Client: The target is a DUF3168 domain-containing protein from Bacillota.

Target sequence: MYDINLELRDILKQIDGVNVCFAYPDNFNKLPAIAYYTLTDKGSMSYDNTVVTNDTTVQIDIYADYPQTCFELSERVYKLLTDNEYYHEMTMDVPNPDDKSIKHKTMRFTKVVERND

Starting minibinder sequence: QEEREFQDLMRQAREEFRQVVEQSEDSPDGLSPASLRRFAQNQLRVYLAQYSGFSEEFLERFRRKWAELVQ

The predicted pose of the binder on its target:
């Protein structure tokens, strides 16, 4: 079985000086942090009564003390994921009105994963 | 038109939250119940930012439905 979360973790850990975690950091004492989460939802195109492909959407969240840090990390994430056949869907800043010291940028990518039975 | 988008967003959000809970339950690196609540608050901020161009009625309605969903 293809495990996108494991692949994402391995790819993102190539970025030095970043706390890589599943879904959400346990605490914000180790910034910058990058969280990954799989948003798998699409049924695959099927012929011959088999599932041929599966479109998996992934979300990458970047948290940092400074907006420039979020930007620089987003550029590195973009290159690393597009080099590994992820297709970029969007990047946007996410305000945190409860704590303006935390800068948050979210990214979404799609990867087409072939399923062979 | 906004109603169709709202129903689509709710369907998506409900499924995505279910998947996080499922992935968390199946993994030793999964989120504690407290961390899952913090993730839910963070994810609300993501959806609100994504749909910031929609009416305030849309956004407030989603906020209420999201609170119901994650409880």
């Amino acid at each position: 079985m293809y495990d996108i979360n494991l692949e994402l973790r391995d790819i993102l850990k190539q970025i030095d000086g970043v706390n890589v975690c599943f879904a959400y950091p346990d605490n914000f004492n180790k910034l910058p942090a990058i969280a990954y989460y799989t948003l798998t939802d699409k049924g695959s195109m099927s012929y011959d009564n088999t599932v041929v492909t599966n479109d998996t959407t992934v979300q990458i969240d970047i948290y940092a003390d400074y907006p420039q840090t979020c930007f620089e990390l987003s550029e590195r994430v973009y290159k690393l994921l597009t080099d590994n056949e992820y297709y970029h869907e969007m990047t946007m800043d996410v305000p945190n009105p409860d704590d303006k010291s935390i800068k948050h940028k979210t990214m979404r990518f799609t990867k087409v994963v072939e399923r062979n039975d | 038109q906004e109603e169709r988008e709202f129903q689509d967003l709710m369907r998506q959000a409900r499924e995505e939250f279910r998947q996080v809970v499922e992935q968390s339950e199946d993994s030793p690196d999964g989120l504690s119940p407290a961390s899952l609540r913090r993730f839910a608050q963070n994810q609300l901020r993501v959806y609100l930012a994504q749909y910031s161009g929609f009416s305030e009625e849309f956004l407030e309605r989603f906020r209420r439905k999201w609170a119901e969903l994650v409880q």

Consultant: All the structures and binding effects we discuss are inferred by computation, not observed in experiments.

Client: The first step is Q50M, in the binder's second helix, where the glutamine rests against target M92. What happens?

Consultant: It is predicted to improve binding and is kept. Methionine still meets target M92 and also reaches M90 and R108, probably because a flexible, nonpolar side chain suits this methionine-rich patch.

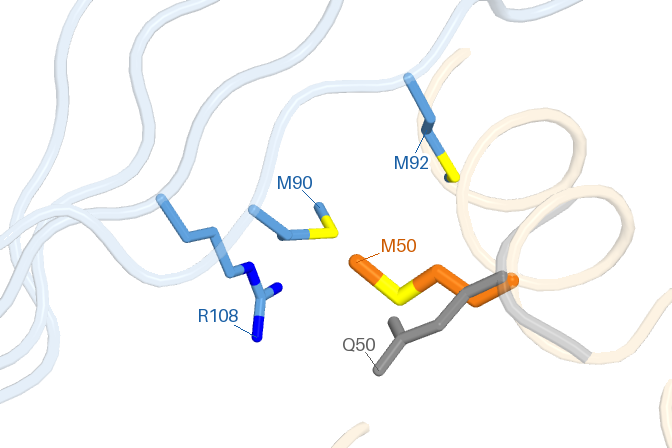
Q50M beside target M90, M92 and R108, with the old side chain gray, the new one orange and target residues blue. Here and below, any dashes link polar atoms that lie close in one sampled model; the text follows the consensus of the predictions, so the two can differ.

Client: What about adding D26R and R45N? Binder D26 has no lasting target contact, while R45 touches target N96 and forms a salt bridge with D98.

Consultant: Together they improve predicted binding, so both stay. R26 finds no steady partner, and N45 only grazes the target loop from V94 to P97. The contacts don't explain the gain, and neither change can be credited alone.

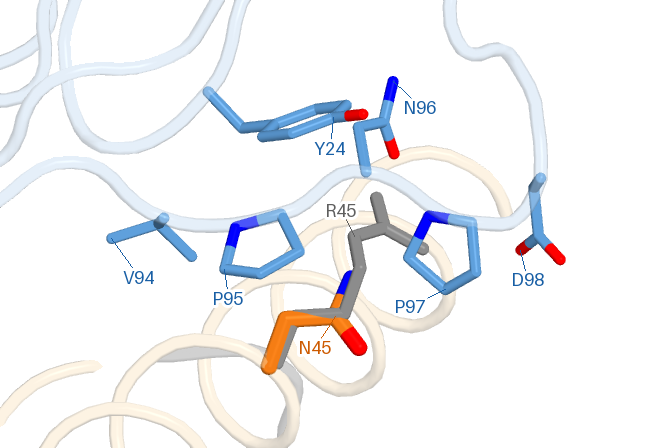
R45N beside the target loop from V94 to D98.

Client: And Q23V with G30N? Q23, in the first helix, lies against target F22 and T38 and hydrogen-bonds to N5 and the T38 backbone. G30, in the binder's loop, just brushes target F22.

Consultant: The pair is predicted to impair binding greatly and is dropped. V23 retains only target F22, and N30 has no stable contact. Valine's inability to make glutamine's hydrogen bonds is a likely cause, though the loop may also need glycine's flexibility.

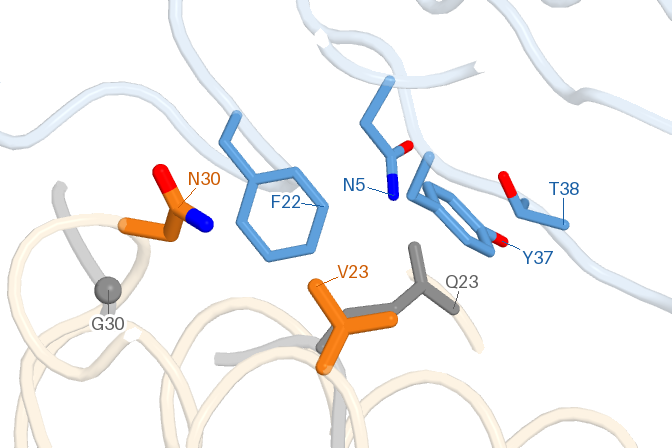
Q23V and G30N with target N5, F22, Y37 and T38.

Client: Next come E16D and R38G. E16 lies against target L39 and T40, and R38 against target Y24.

Consultant: Predicted binding is about the same, and neither is adopted. D16 keeps target L39 and hydrogen-bonds to T40, while G38 scarcely reaches target Y24 and binder D29 loses its salt bridge to target R9. Gains and losses may cancel.

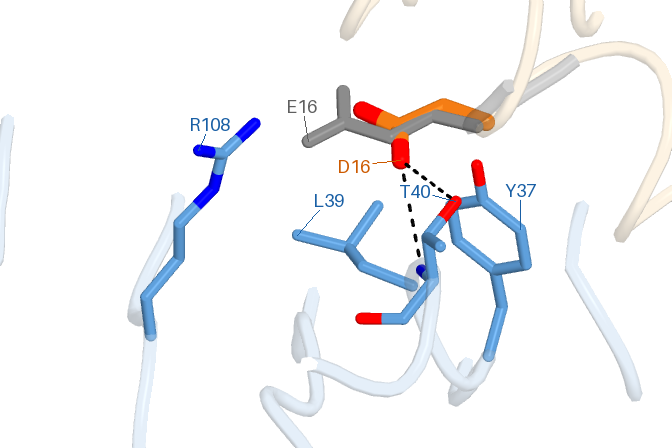
E16D with target Y37, L39, T40 and R108.

Client: How does S24Y fare? This first-helix serine sits against target F22.

Consultant: It sharply impairs predicted binding, so serine stays. The tyrosine still touches target F22, but binder D29 again loses target R9. The bulky ring may displace the binder's neighboring loop.

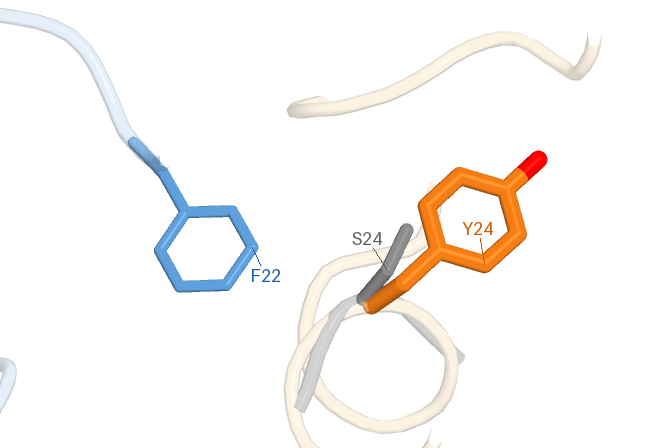
S24Y beside target F22.

Client: What of R38K and A49D, both in the second helix? R38 leans on target Y24, and A49 on target M92.

Consultant: Binding is predicted to be much impaired, and both are discarded. K38 preserves the contact with target Y24, while D49 meets target M92 and P95. Placing a charge against those nonpolar residues is plausibly costly, though the lysine may contribute.

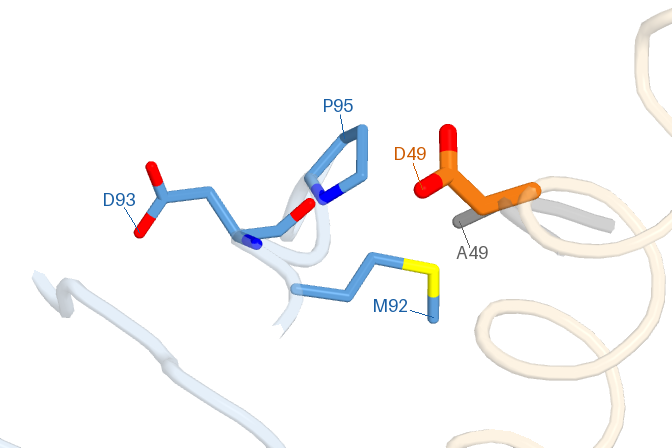
A49D with target M92, D93 and P95.

Client: Then D8E and Q43R? D8 makes no steady target contact, and Q43 hydrogen-bonds to target Y37 and Q59.

Consultant: They leave predicted binding essentially unchanged and are not kept. E8 remains out of contact. R43 bonds to and lies against target Y37, which may offset losing target Q59 and approaching the positive charge of target R108.

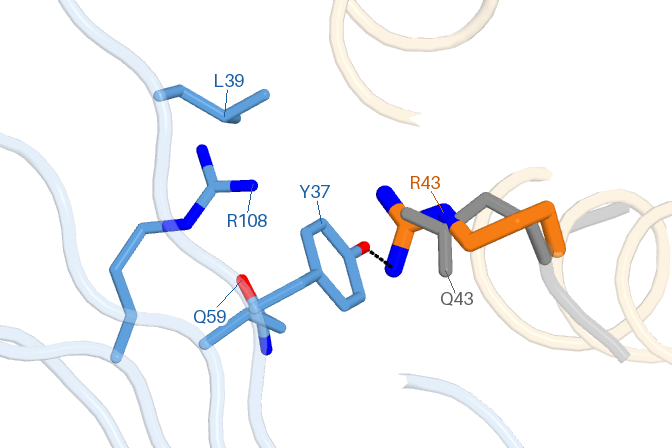
Q43R with target Y37, L39, Q59 and R108.

Client: What does F39M do? This second-helix phenylalanine sits against target A23, Y24 and Y37.

Consultant: Predicted binding improves, and M39 joins the best design so far. It touches target Y24 and Y37 without adding a partner, so perhaps a flexible chain fits between those rings more comfortably than a rigid one.

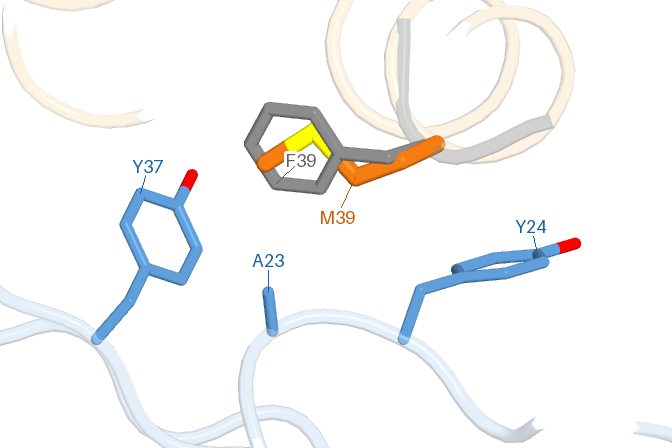
F39M with target A23, Y24 and Y37.

Client: Now E16D returns with L31P. E16 touches target L39, and L31, in the binder's loop, covers target F22 and A23.

Consultant: This step is predicted to impair binding severely and is set aside. D16 adds a hydrogen bond to target T40, but P31 loses target A23 and binder M39 loses target Y37. Since E16D appeared in a neutral pair earlier, suspicion falls on proline, which may distort the loop.

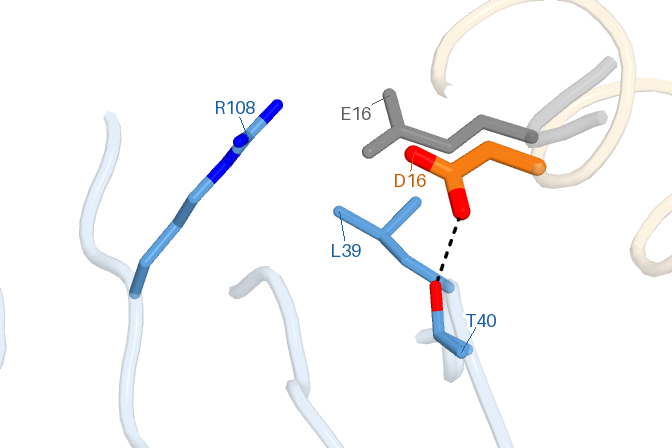
E16D with target L39, T40 and R108.

Client: How about S35I and N42S, in the second helix? S35 hardly reaches target Y24. N42 contacts target Y24 and Y63, with hydrogen bonds to Y63 and H104.

Consultant: The pair is predicted to improve binding and is carried forward. I35 settles against target Y24 and D26. S42 keeps target Y24 and the Y63 bond but gives up H104, and binder V46 gains target T106. Fuller nonpolar cover of target Y24 may help, though neither change is isolated.

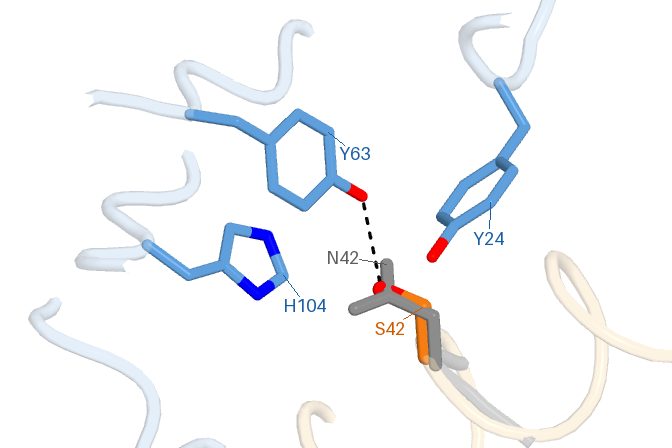
N42S with target Y24, Y63 and H104.

Client: What about R38G with M39F? R38 now touches target Y24 and hydrogen-bonds to the backbone of target D26. M39 contacts target A23, Y24 and Y37.

Consultant: A large impairment of binding is predicted, so neither stays. G38 loses the hydrogen bond and most of the contact with target Y24, which probably accounts for part of it. F39 has the same partners as methionine.

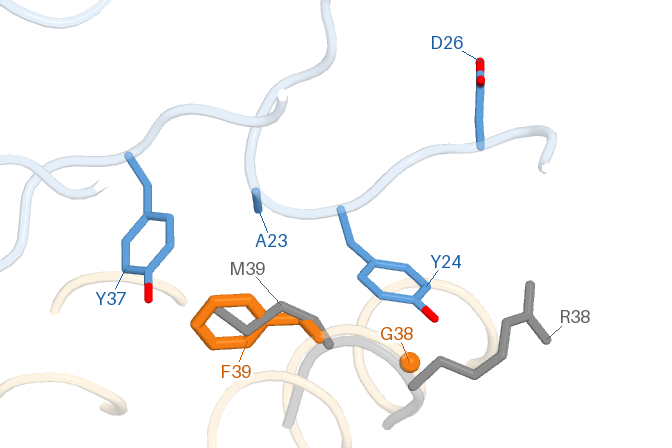
M39F and R38G with target A23, Y24, D26 and Y37.

Client: And M39F alone, replacing the methionine against target A23, Y24 and Y37?

Consultant: It impairs predicted binding, and methionine is retained. The ring meets the same residues, so the difference presumably lies in shape and flexibility, consistent with the earlier F39M step.

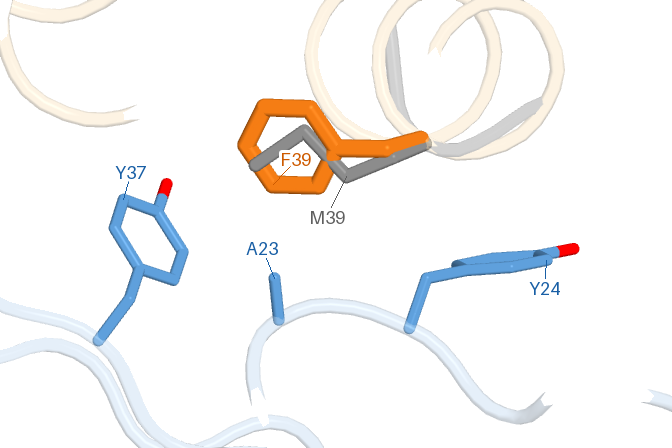
M39F with target A23, Y24 and Y37.

Client: And R38G alone, replacing the arginine that meets target Y24 and the D26 backbone?

Consultant: That is also predicted to impair binding, less than the pair did, and R38 stays. Glycine only skims target Y24, and binder M39 loses target Y37. Arginine lacked its backbone bond when R38G was tolerated alongside E16D, which may explain the difference, unless D16 was compensating.

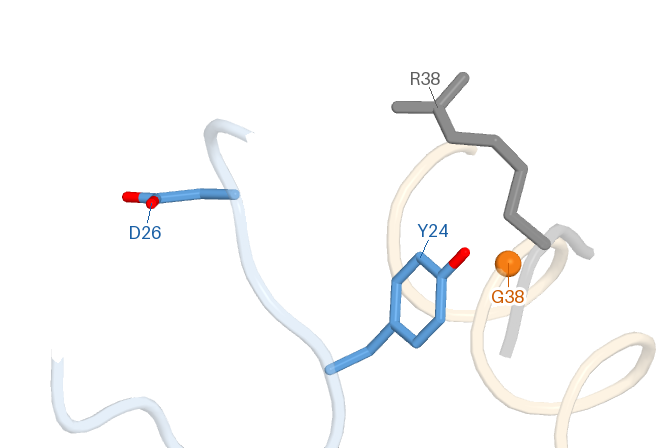
R38G with target Y24 and D26.

Client: Suppose L31P accompanies R38G. L31 rests on target F22 and A23, and R38 engages target Y24 and D26.

Consultant: Modelled binding is heavily impaired, and both are rejected. P31 holds only target F22, and G38 hardly meets target Y24. The loss exceeds that from R38G alone, suggesting that proline carries its own cost.

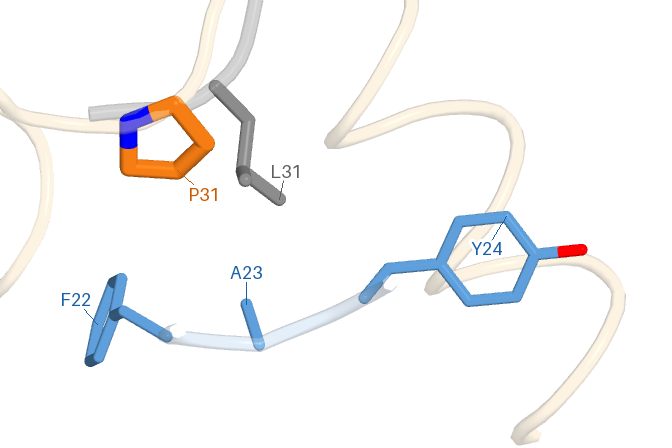
L31P with target F22, A23 and Y24.

Client: What happens with Q43E, where glutamine hydrogen-bonds to target Y37 and Q59?

Consultant: It is predicted to impair binding greatly, so Q43 remains. Glutamate keeps both bonds and even forms a salt bridge with target R108, but lies close to target D61. Repulsion there, plus the cost of stripping water from a carboxylate, probably outweighs the bridge.

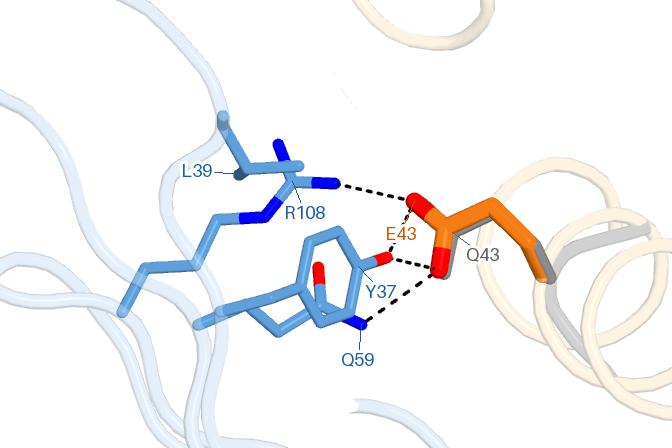
Q43E with target Y37, L39, Q59 and R108.

Client: And E16S? The glutamate lies against target L39.

Consultant: Predicted binding is impaired, and E16 stays. Serine keeps target L39 and bonds to the T40 backbone, but binder Q23 loses target T38 and binder L31 loses target A23. The short side chain may shift the first helix at their expense.

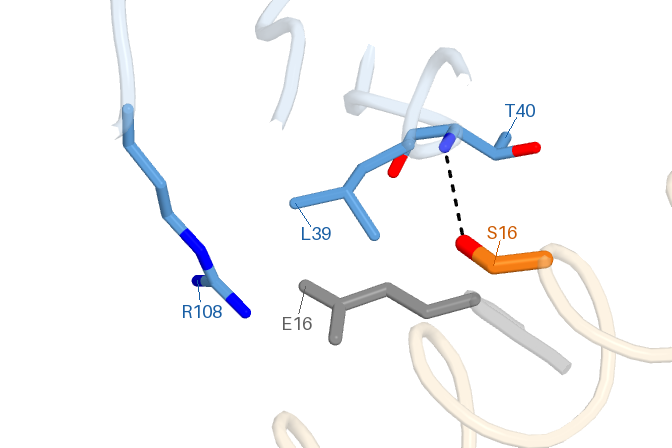
E16S with target L39, T40 and R108.

Client: What about R63K, in the third helix, where arginine has no steady target contact?

Consultant: No real difference in binding is predicted, and it is not adopted. Lysine likewise has no partner on the target and keeps the charge, which likely explains the indifference.

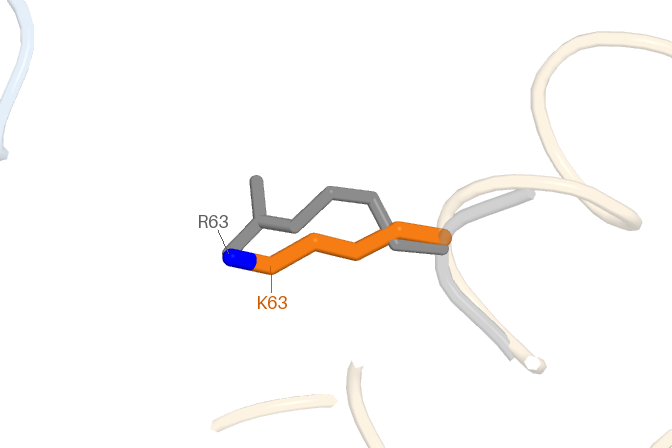
R63K, with no target residue close enough to be drawn.

Client: How do M39F and Q43E fare together? M39 touches target A23, Y24 and Y37, and Q43 bonds to target Y37 and Q59.

Consultant: They strongly impair predicted binding and are dropped. F39 keeps those partners, and E43 again bridges to target R108 while sitting near D61. Binder E16 and Q19 gain contacts, apparently too little to offset changes that are each unfavorable alone.

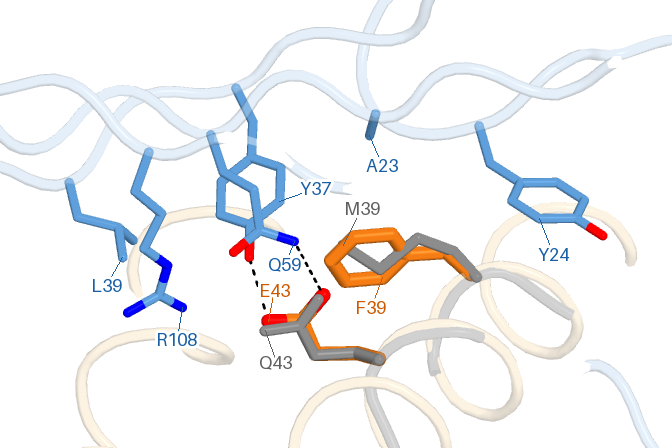
Q43E and M39F with target A23, Y24, Y37, Q59 and R108.

Client: Which design is best overall?

Consultant: The one carrying D26R, S35I, F39M, N42S, R45N and Q50M. It is predicted to bind far better than the start, and its interface is modelled with confidence.

Final sequence: QEEREFQDLMRQAREEFRQVVEQSERSPDGLSPAILRRMAQSQLNVYLAMYSGFSEEFLERFRRKWAELVQ

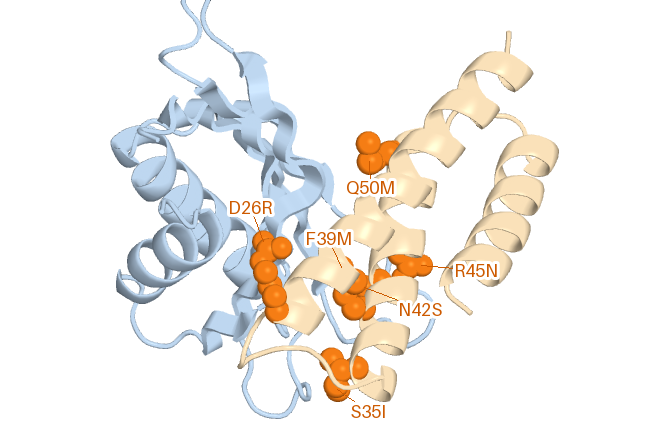
The whole final complex, with the target pale blue, the binder pale orange and side chains that differ from the start as orange spheres.

Client: So what does this target want from a binder?

Consultant: The predictions favor nonpolar side chains on two patches. Binder V20, L31, I35 and M39 cover the surface formed by target F22, A23, Y24 and Y37, with methionine preferred to phenylalanine at 39. Binder V46, A49 and M50 cover the region around target M92 and V94.

They also favor neutral hydrogen-bonding residues: Q23 for target N5 and T38, S42 for target Y63, and Q43 for target Y37 and Q59. Around these, E16 lies on target L39, D29 pairs with target R9, and R38 spans target Y24 and the D26 backbone.

In the binder, they argue against glutamate at 43, tyrosine at 24, glycine at 38 and serine at 16. Proline at 31, valine at 23 and aspartate at 49 also look unfavorable, though they appear only in paired changes. An extra salt bridge or hydrogen bond need not improve predicted binding if it brings like charges together or costs contacts elsewhere.